The target is an exonuclease domain-containing protein from an unclassified Halomonas, possibly just one domain of it: MKGIRPRQRITQTDWAGYLARRADHAQDDMLARFFQARLPAPDTPIADVPMVALDMETTGLDERRHAIVSIGLVHFTLARIPLATRRYWVVKPPRPLEESSVAYHHITHSEVDHAPDLDLILETLLDELAGRLVVVHFRNIERPFLDAAVKARRGEGVLFPMIDTMSLE

The starting design is a 73-residue minibinder: MVEEVEKMLEEFAEELETMSDEELKKELEKLSKLVSEVRNGKGPSPTDVVFVDLLAIAFVAAVDLIKEEREKR

Structure prediction before any mutation:
């Protein structure tokens, strides 16, 4: 088995240009702040690159039809994982869950139905991601779902650099 | 079990750059087993499961990036 490799590297300077252009044109103050955050310089030692691990539970795999039900994150660098930075939210999807739907990873339908809308926590979530390399485990679901959810609530979406660990060899 | 994953990551983060590729592989296998035990066990809260998954993501990414850095040398 080959070693484990990230699919996306921090040194791609086109992300800095993209974020700068979005910062110039964003209509929403939260999004403007997110896009204004400076990514690490391309020559930043990899051990010093700030990262955030991000994990979501969704009602399915299609961001056009399905919705986010929970979000977790923790900040880290290659040197440390400060556990006090852990965040977790359960959020209410825009459409009611079907009664026959299976509970989502130890979250009851009642907990989901009584949770706040994503928009209530969205500013905090984006502040926790800003300026960091976002790292996900599986299928790169987090970015398409977040993009769709932000667009639905704020009228414009969000993209950002991401590493996907699912491509382990 | 959550405490074991946290301890593993705390100790591991201080040592990752010194481990050989084979040692890194062994630790990834150990982590995978621990994560599976947490997810399949009774008692973990939803937040415990999520945090174990997040810690595993951070660990795998750290290993990947260290290995990639070594290949540049």

The binder's third helix lies across target strands carrying A53, L54, G72, L73 and F76, with its first helix alongside, near target L83 and R86. All structures and binding outcomes here are computed, and none is measured. Each step makes several swaps in the binder and is compared with the incumbent, the best design so far.

Binder E10 has no steady contact, while A13 grazes target L78, A79 and R80, T47 grazes target Y88, and A62 grazes target L78. Do E10→Q, A13→N, T47→K and A62→S improve predicted binding?

Yes, it improves, and all four swaps carry forward. N13 now rests against target R80 and K47 against target Y88, while Q10 and S62 make only light contact. The longer side chains at 13 and 47 may reach the surface better, though no swap is tested alone.

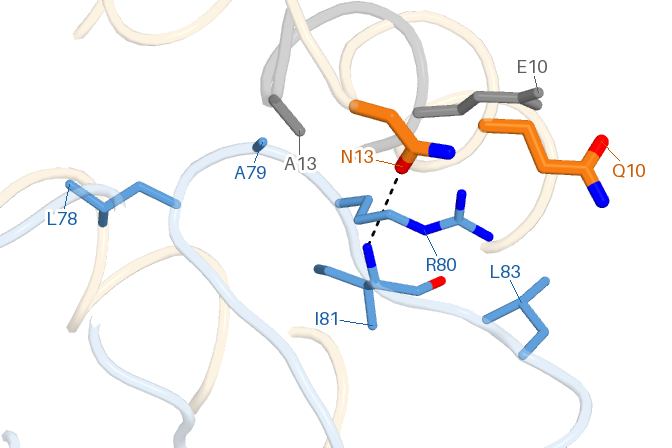
A13→N and E10→Q near target L78, R80 and L83, with old side chains gray, new ones orange and target residues blue. Dashes in these pictures mark polar contacts in a single prediction; the text counts only contacts that most of the models share.

Binder E6 lies against target L83 and forms a salt bridge with target R86, A61 brushes target F76, V135 and T165, and E71 has no steady partner. Can a variant with E6→R, A61→P and E71→D out-bind the incumbent?

No, it is predicted to fall far short, with no reliable binding arrangement. Proline probably disrupts the third helix, and R6 would bring a positive charge toward target R86.

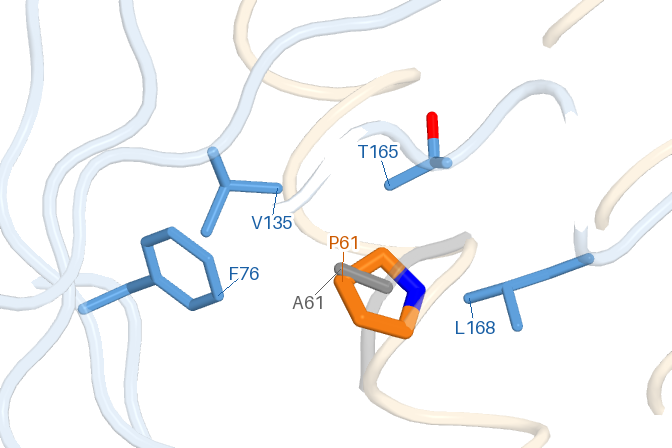
A61→P near target F76, V135 and T165.

Binder E17 skims target A47 and L78, and A56 has no steady contact. Good or bad for predicted binding: E17→Q with A56→M?

Neither, so the incumbent stays. Q17 settles against target L78, M56 finds no partner, and binder L55 loses target L83. The small gain and loss may cancel.

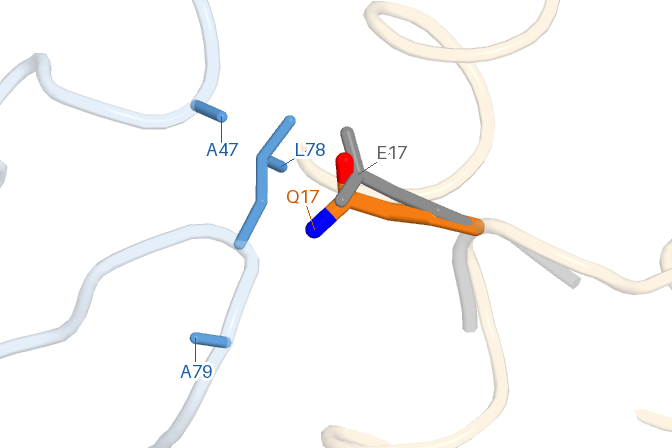
E17→Q near target A47, L78 and A79.

Binder L54 nestles among target A53, L54, D55, G72 and L73. Binder E14 lightly touches target A79, E17 target A47 and L78, and S62 target F76, T77 and L78. Would E14→S, E17→G, L54→R and S62→R compromise the binder's hold?

Yes, severely, in the prediction, and no dependable placement emerges. Arginine at 54 would push a long, charged side chain into a largely nonpolar spot, and glycine may weaken the first helix.

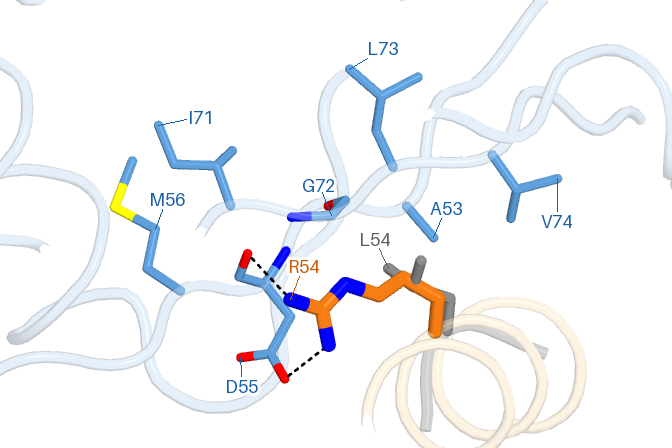
L54→R near target A53, D55, G72 and L73.

Binder V49 just reaches target H106, and A58 sits against target F76 and I81. Are V49→Q and A58→Y likely to hurt the interaction?

Yes, the modelled interaction weakens. Y58 keeps both neighbors and hydrogen-bonds to the backbone of target L78, but Q49 has no steady contact and binder L55 loses target L83. The large ring may crowd a space suited to alanine.

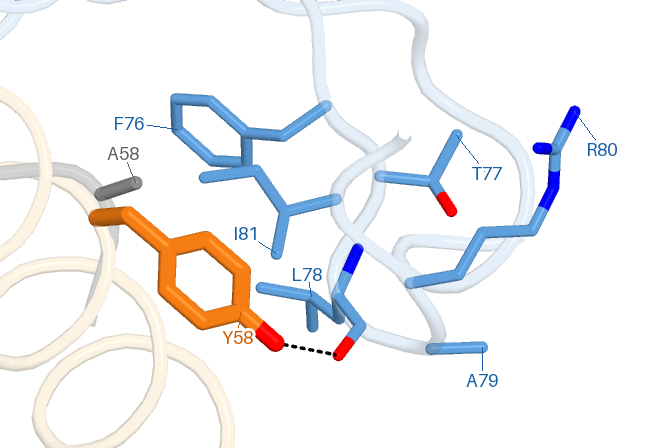
A58→Y near target F76, L78 and I81.

Binder F51 leans on target R86 and Y88, and binder L54 occupies the pocket by target G72 and L73. Hypothetically, would F51→V and L54→R make binding worse or better?

Far worse, by prediction, with no trustworthy structure of the pair. Both variants containing R54 fare this way, which casts suspicion on it, though losing the broad ring at 51 could also matter.

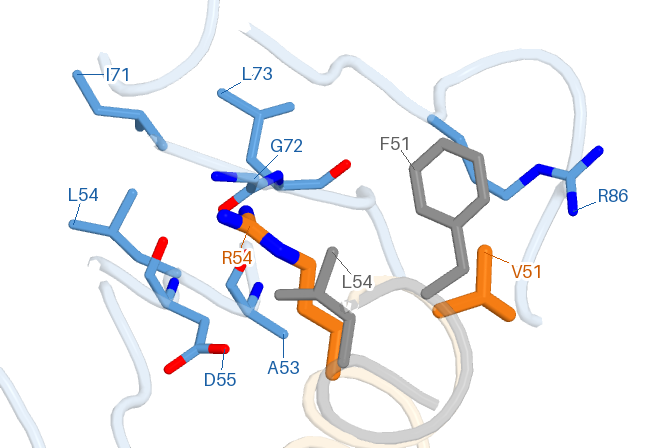
L54→R and F51→V, laid onto the earlier design's pose, near target A53, G72, L73 and R86.

Binder N13 rests on target R80, while R39 has no steady contact. Compared with the incumbent, do N13→L and R39→K improve predicted binding?

Yes, they do, and both are kept. L13 spreads across target L78, A79, R80 and I81, and binder L16 gains target L78, although binder L55 and A58 lose target L83 and I81, respectively. Since K39 stays off the target, leucine covering this largely nonpolar loop is the likelier cause.

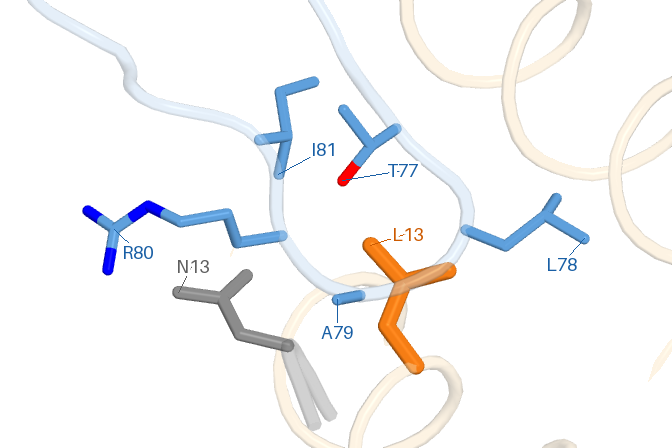
N13→L near target L78, A79, R80 and I81.

Binder L9 contacts target I81, L54 fills its pocket, V60 meets target T165 and L168, and D53 sits near the like-charged target D55 and E57. Can L9→N, D53→Y, L54→T and V60→A beat the incumbent?

No, predicted binding falls far short, and the binder's position is uncertain. Shrinking or adding polarity to three nonpolar side chains probably outweighs any relief from charge repulsion.

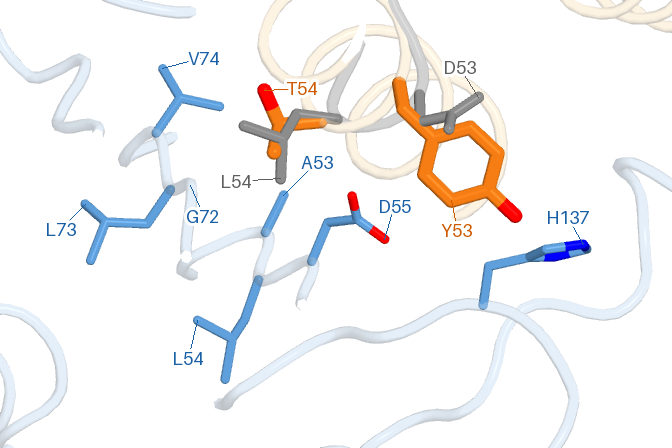
L54→T and D53→Y near target A53, D55, L73 and H137.

Binder V50 lies on target Y88, L54 is in its pocket, and D64 grazes target T165 and S167. Good or bad for predicted binding: V50→T, L54→I and D64→M?

Very bad. T50 still meets target Y88, I54 contacts target G72, L73 and V74, and M64 reaches target T165. However, the binder shifts, losing its salt bridge from E6 and some first-helix contacts with target L78 and A79. A polar hydroxyl at 50 may suit Y88 poorly.

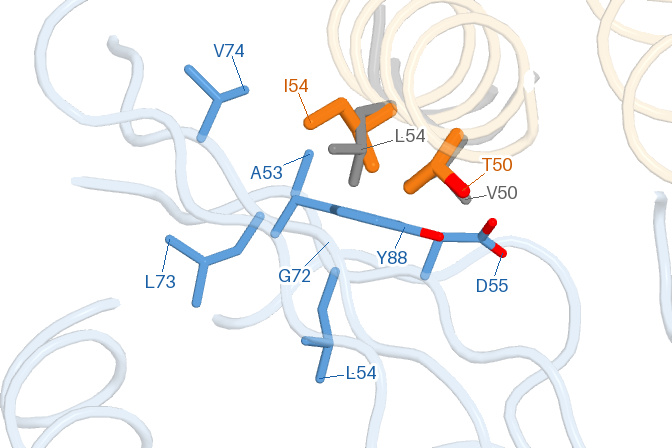
L54→I and V50→T near target G72, L73, V74 and Y88.

With binder L54 still by target G72 and L73, and D64 skimming target T165 and S167, would L54→I and D64→M alone loosen the hold?

Unlikely; the predicted hold stays about the same, and the incumbent remains. I54 keeps most of the pocket and adds target V74, M64 meets target L168, and binder L65 gains target I163. Isoleucine seems an adequate substitute, and the comparison points to V50→T as the cause of the previous step's drop.

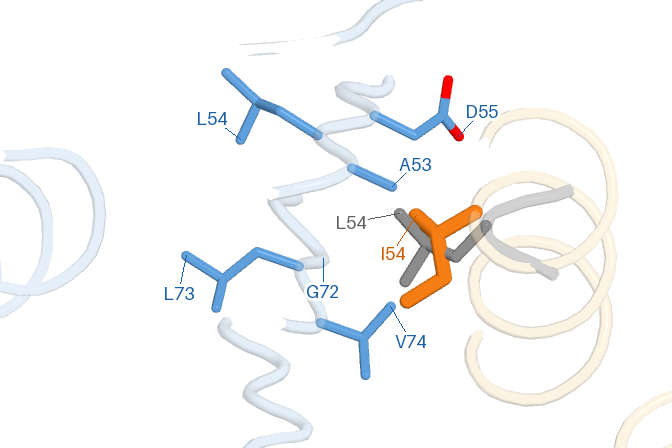
L54→I near target A53, G72, L73 and V74.

Binder L65 fits against target I46, M51 and L78, and L54 sits by target G72 and L73. Are L54→H and L65→F likely to hurt the interaction?

Yes, greatly, in the model, which finds no convincing fit. Both swaps put rigid rings where leucines sit, and histidine also adds polarity, so either could be responsible.

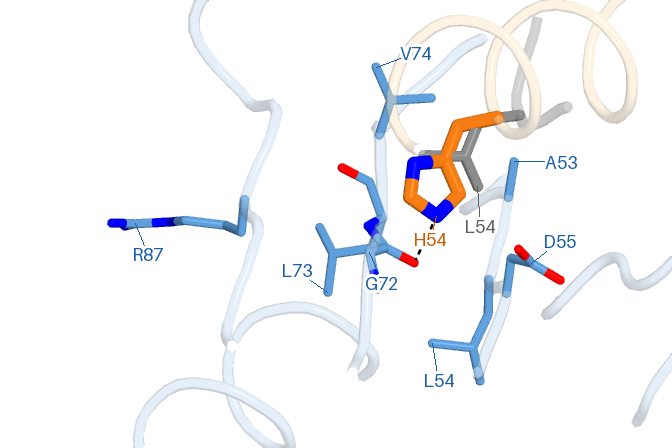
L54→H near target A53, G72, L73 and V74.

Binder Q10 brushes target I81, P46 rests on target H106 and I107, F51 on target R86 and Y88, and V60 on target T165 and L168. Would Q10→Y, P46→M, F51→I and V60→S make binding worse or better?

Much worse, as computed. M46 adds target Y88 and H105, but Y10 has no steady partner, I51 loses target Y88, and S60 only grazes target T165. Binder L13 and L16 also leave target L78. Lost nonpolar packing plausibly outweighs the methionine's reach.

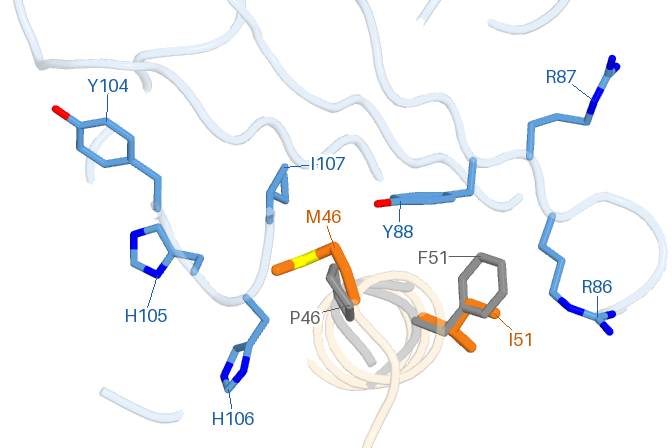
P46→M and F51→I near target R86, Y88, H106 and I107.

Binder E6 pairs with target R86, L9 touches target I81, L16 target L78, and L65 target I46, M51 and L78. Do E6→D, L9→I, L16→K and L65→V improve predicted binding?

No, it declines. D6 loses the salt bridge, I9 barely reaches target I81, and V65 loses target M51. K16 hydrogen-bonds to the backbone of target L78, but that apparently cannot make up for the reduced reach elsewhere.

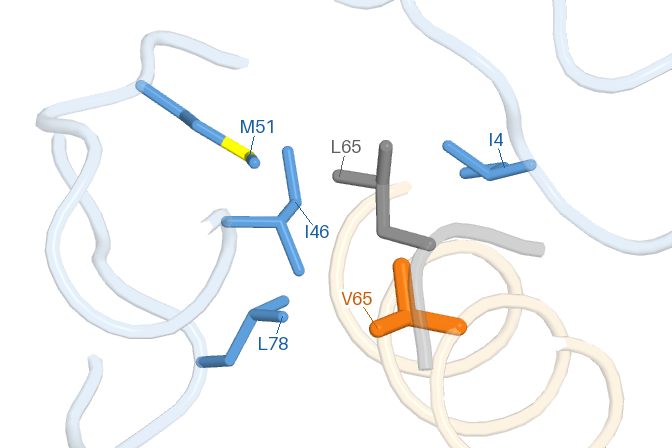
L65→V near target I46, M51 and L78.

Binder E17 now has no steady contact, L54 fills its pocket, and D64 skims target T165 and S167. Can E17→F, L54→I and D64→M out-bind the incumbent?

Yes, they are predicted to, and all three are kept. F17 lies against target I46, A47 and L78, I54 adds target V74, and M64 covers target T165 and L168. The latter two swaps only tie without F17, so the gain points to its ring covering a nonpolar patch.

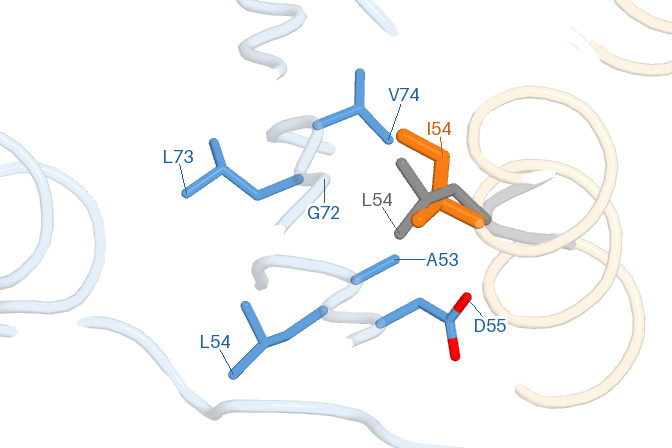
L54→I near target A53, D55, G72, L73 and V74.

Binder E6 contacts target L83 and R86, P46 meets target H106 and I107, and V60 and M64 share target T165 and L168. Would E6→N, P46→V, V60→Y and M64→F compromise the hold?

Yes, the expected hold is far weaker. N6 trades the salt bridge for a hydrogen bond to the backbone of target I81, while V46 keeps proline's partners. Y60 retains only target T165, F64 only target L168, and binder L65 loses target I163. Two neighboring rings may be too bulky here.

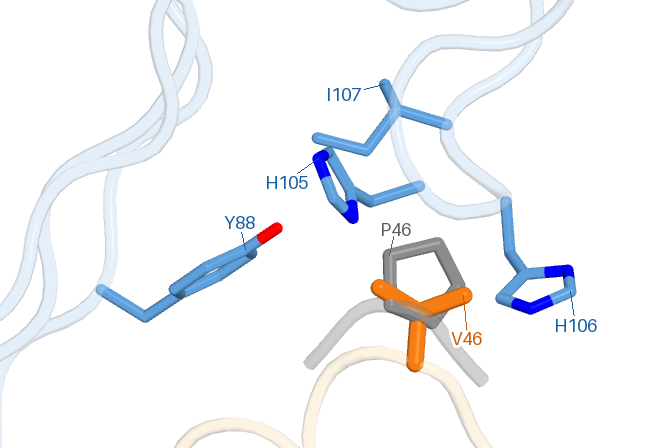
P46→V near target Y88, H106 and I107.

The best design overall is predicted to bind far better than the start, with a confidently modelled interface. It carries E10→Q, A13→L, E17→F, R39→K, T47→K, L54→I, A62→S and D64→M: MVEEVEKMLQEFLEELFTMSDEELKKELEKLSKLVSEVKNGKGPSPKDVVFVDILAIAFVASVMLIKEEREKR

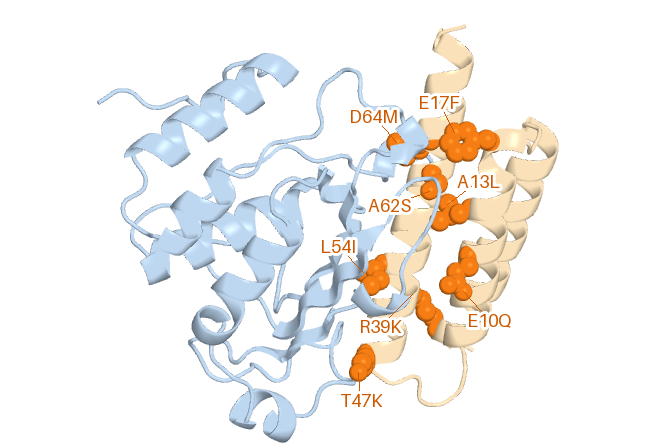
The final complex, with the target pale blue, the binder pale orange and side chains that differ from the start as orange spheres.

What does this target want from a binder? The predictions favor a broad nonpolar face. On the third helix, that means leucine or isoleucine at 54 by target G72 and L73, V50 and F51 on target Y88, I57 by target V135, a small A58 by target F76, V60 by target L168, and L65 by target I46 and M51. On the first helix, they favor L13, L16 and F17 around target L78, L9 on target I81, and E6 paired with target R86.

The clearest thing to avoid is threonine at 50. Charged or polar residues at 54, proline at 61, rings at 58 or 60, and replacements for E6 also accompany weaker predicted binding, though always alongside other swaps. Variants that gain a backbone hydrogen bond while losing packing elsewhere fare worse, so the predictions favor keeping the nonpolar fit intact.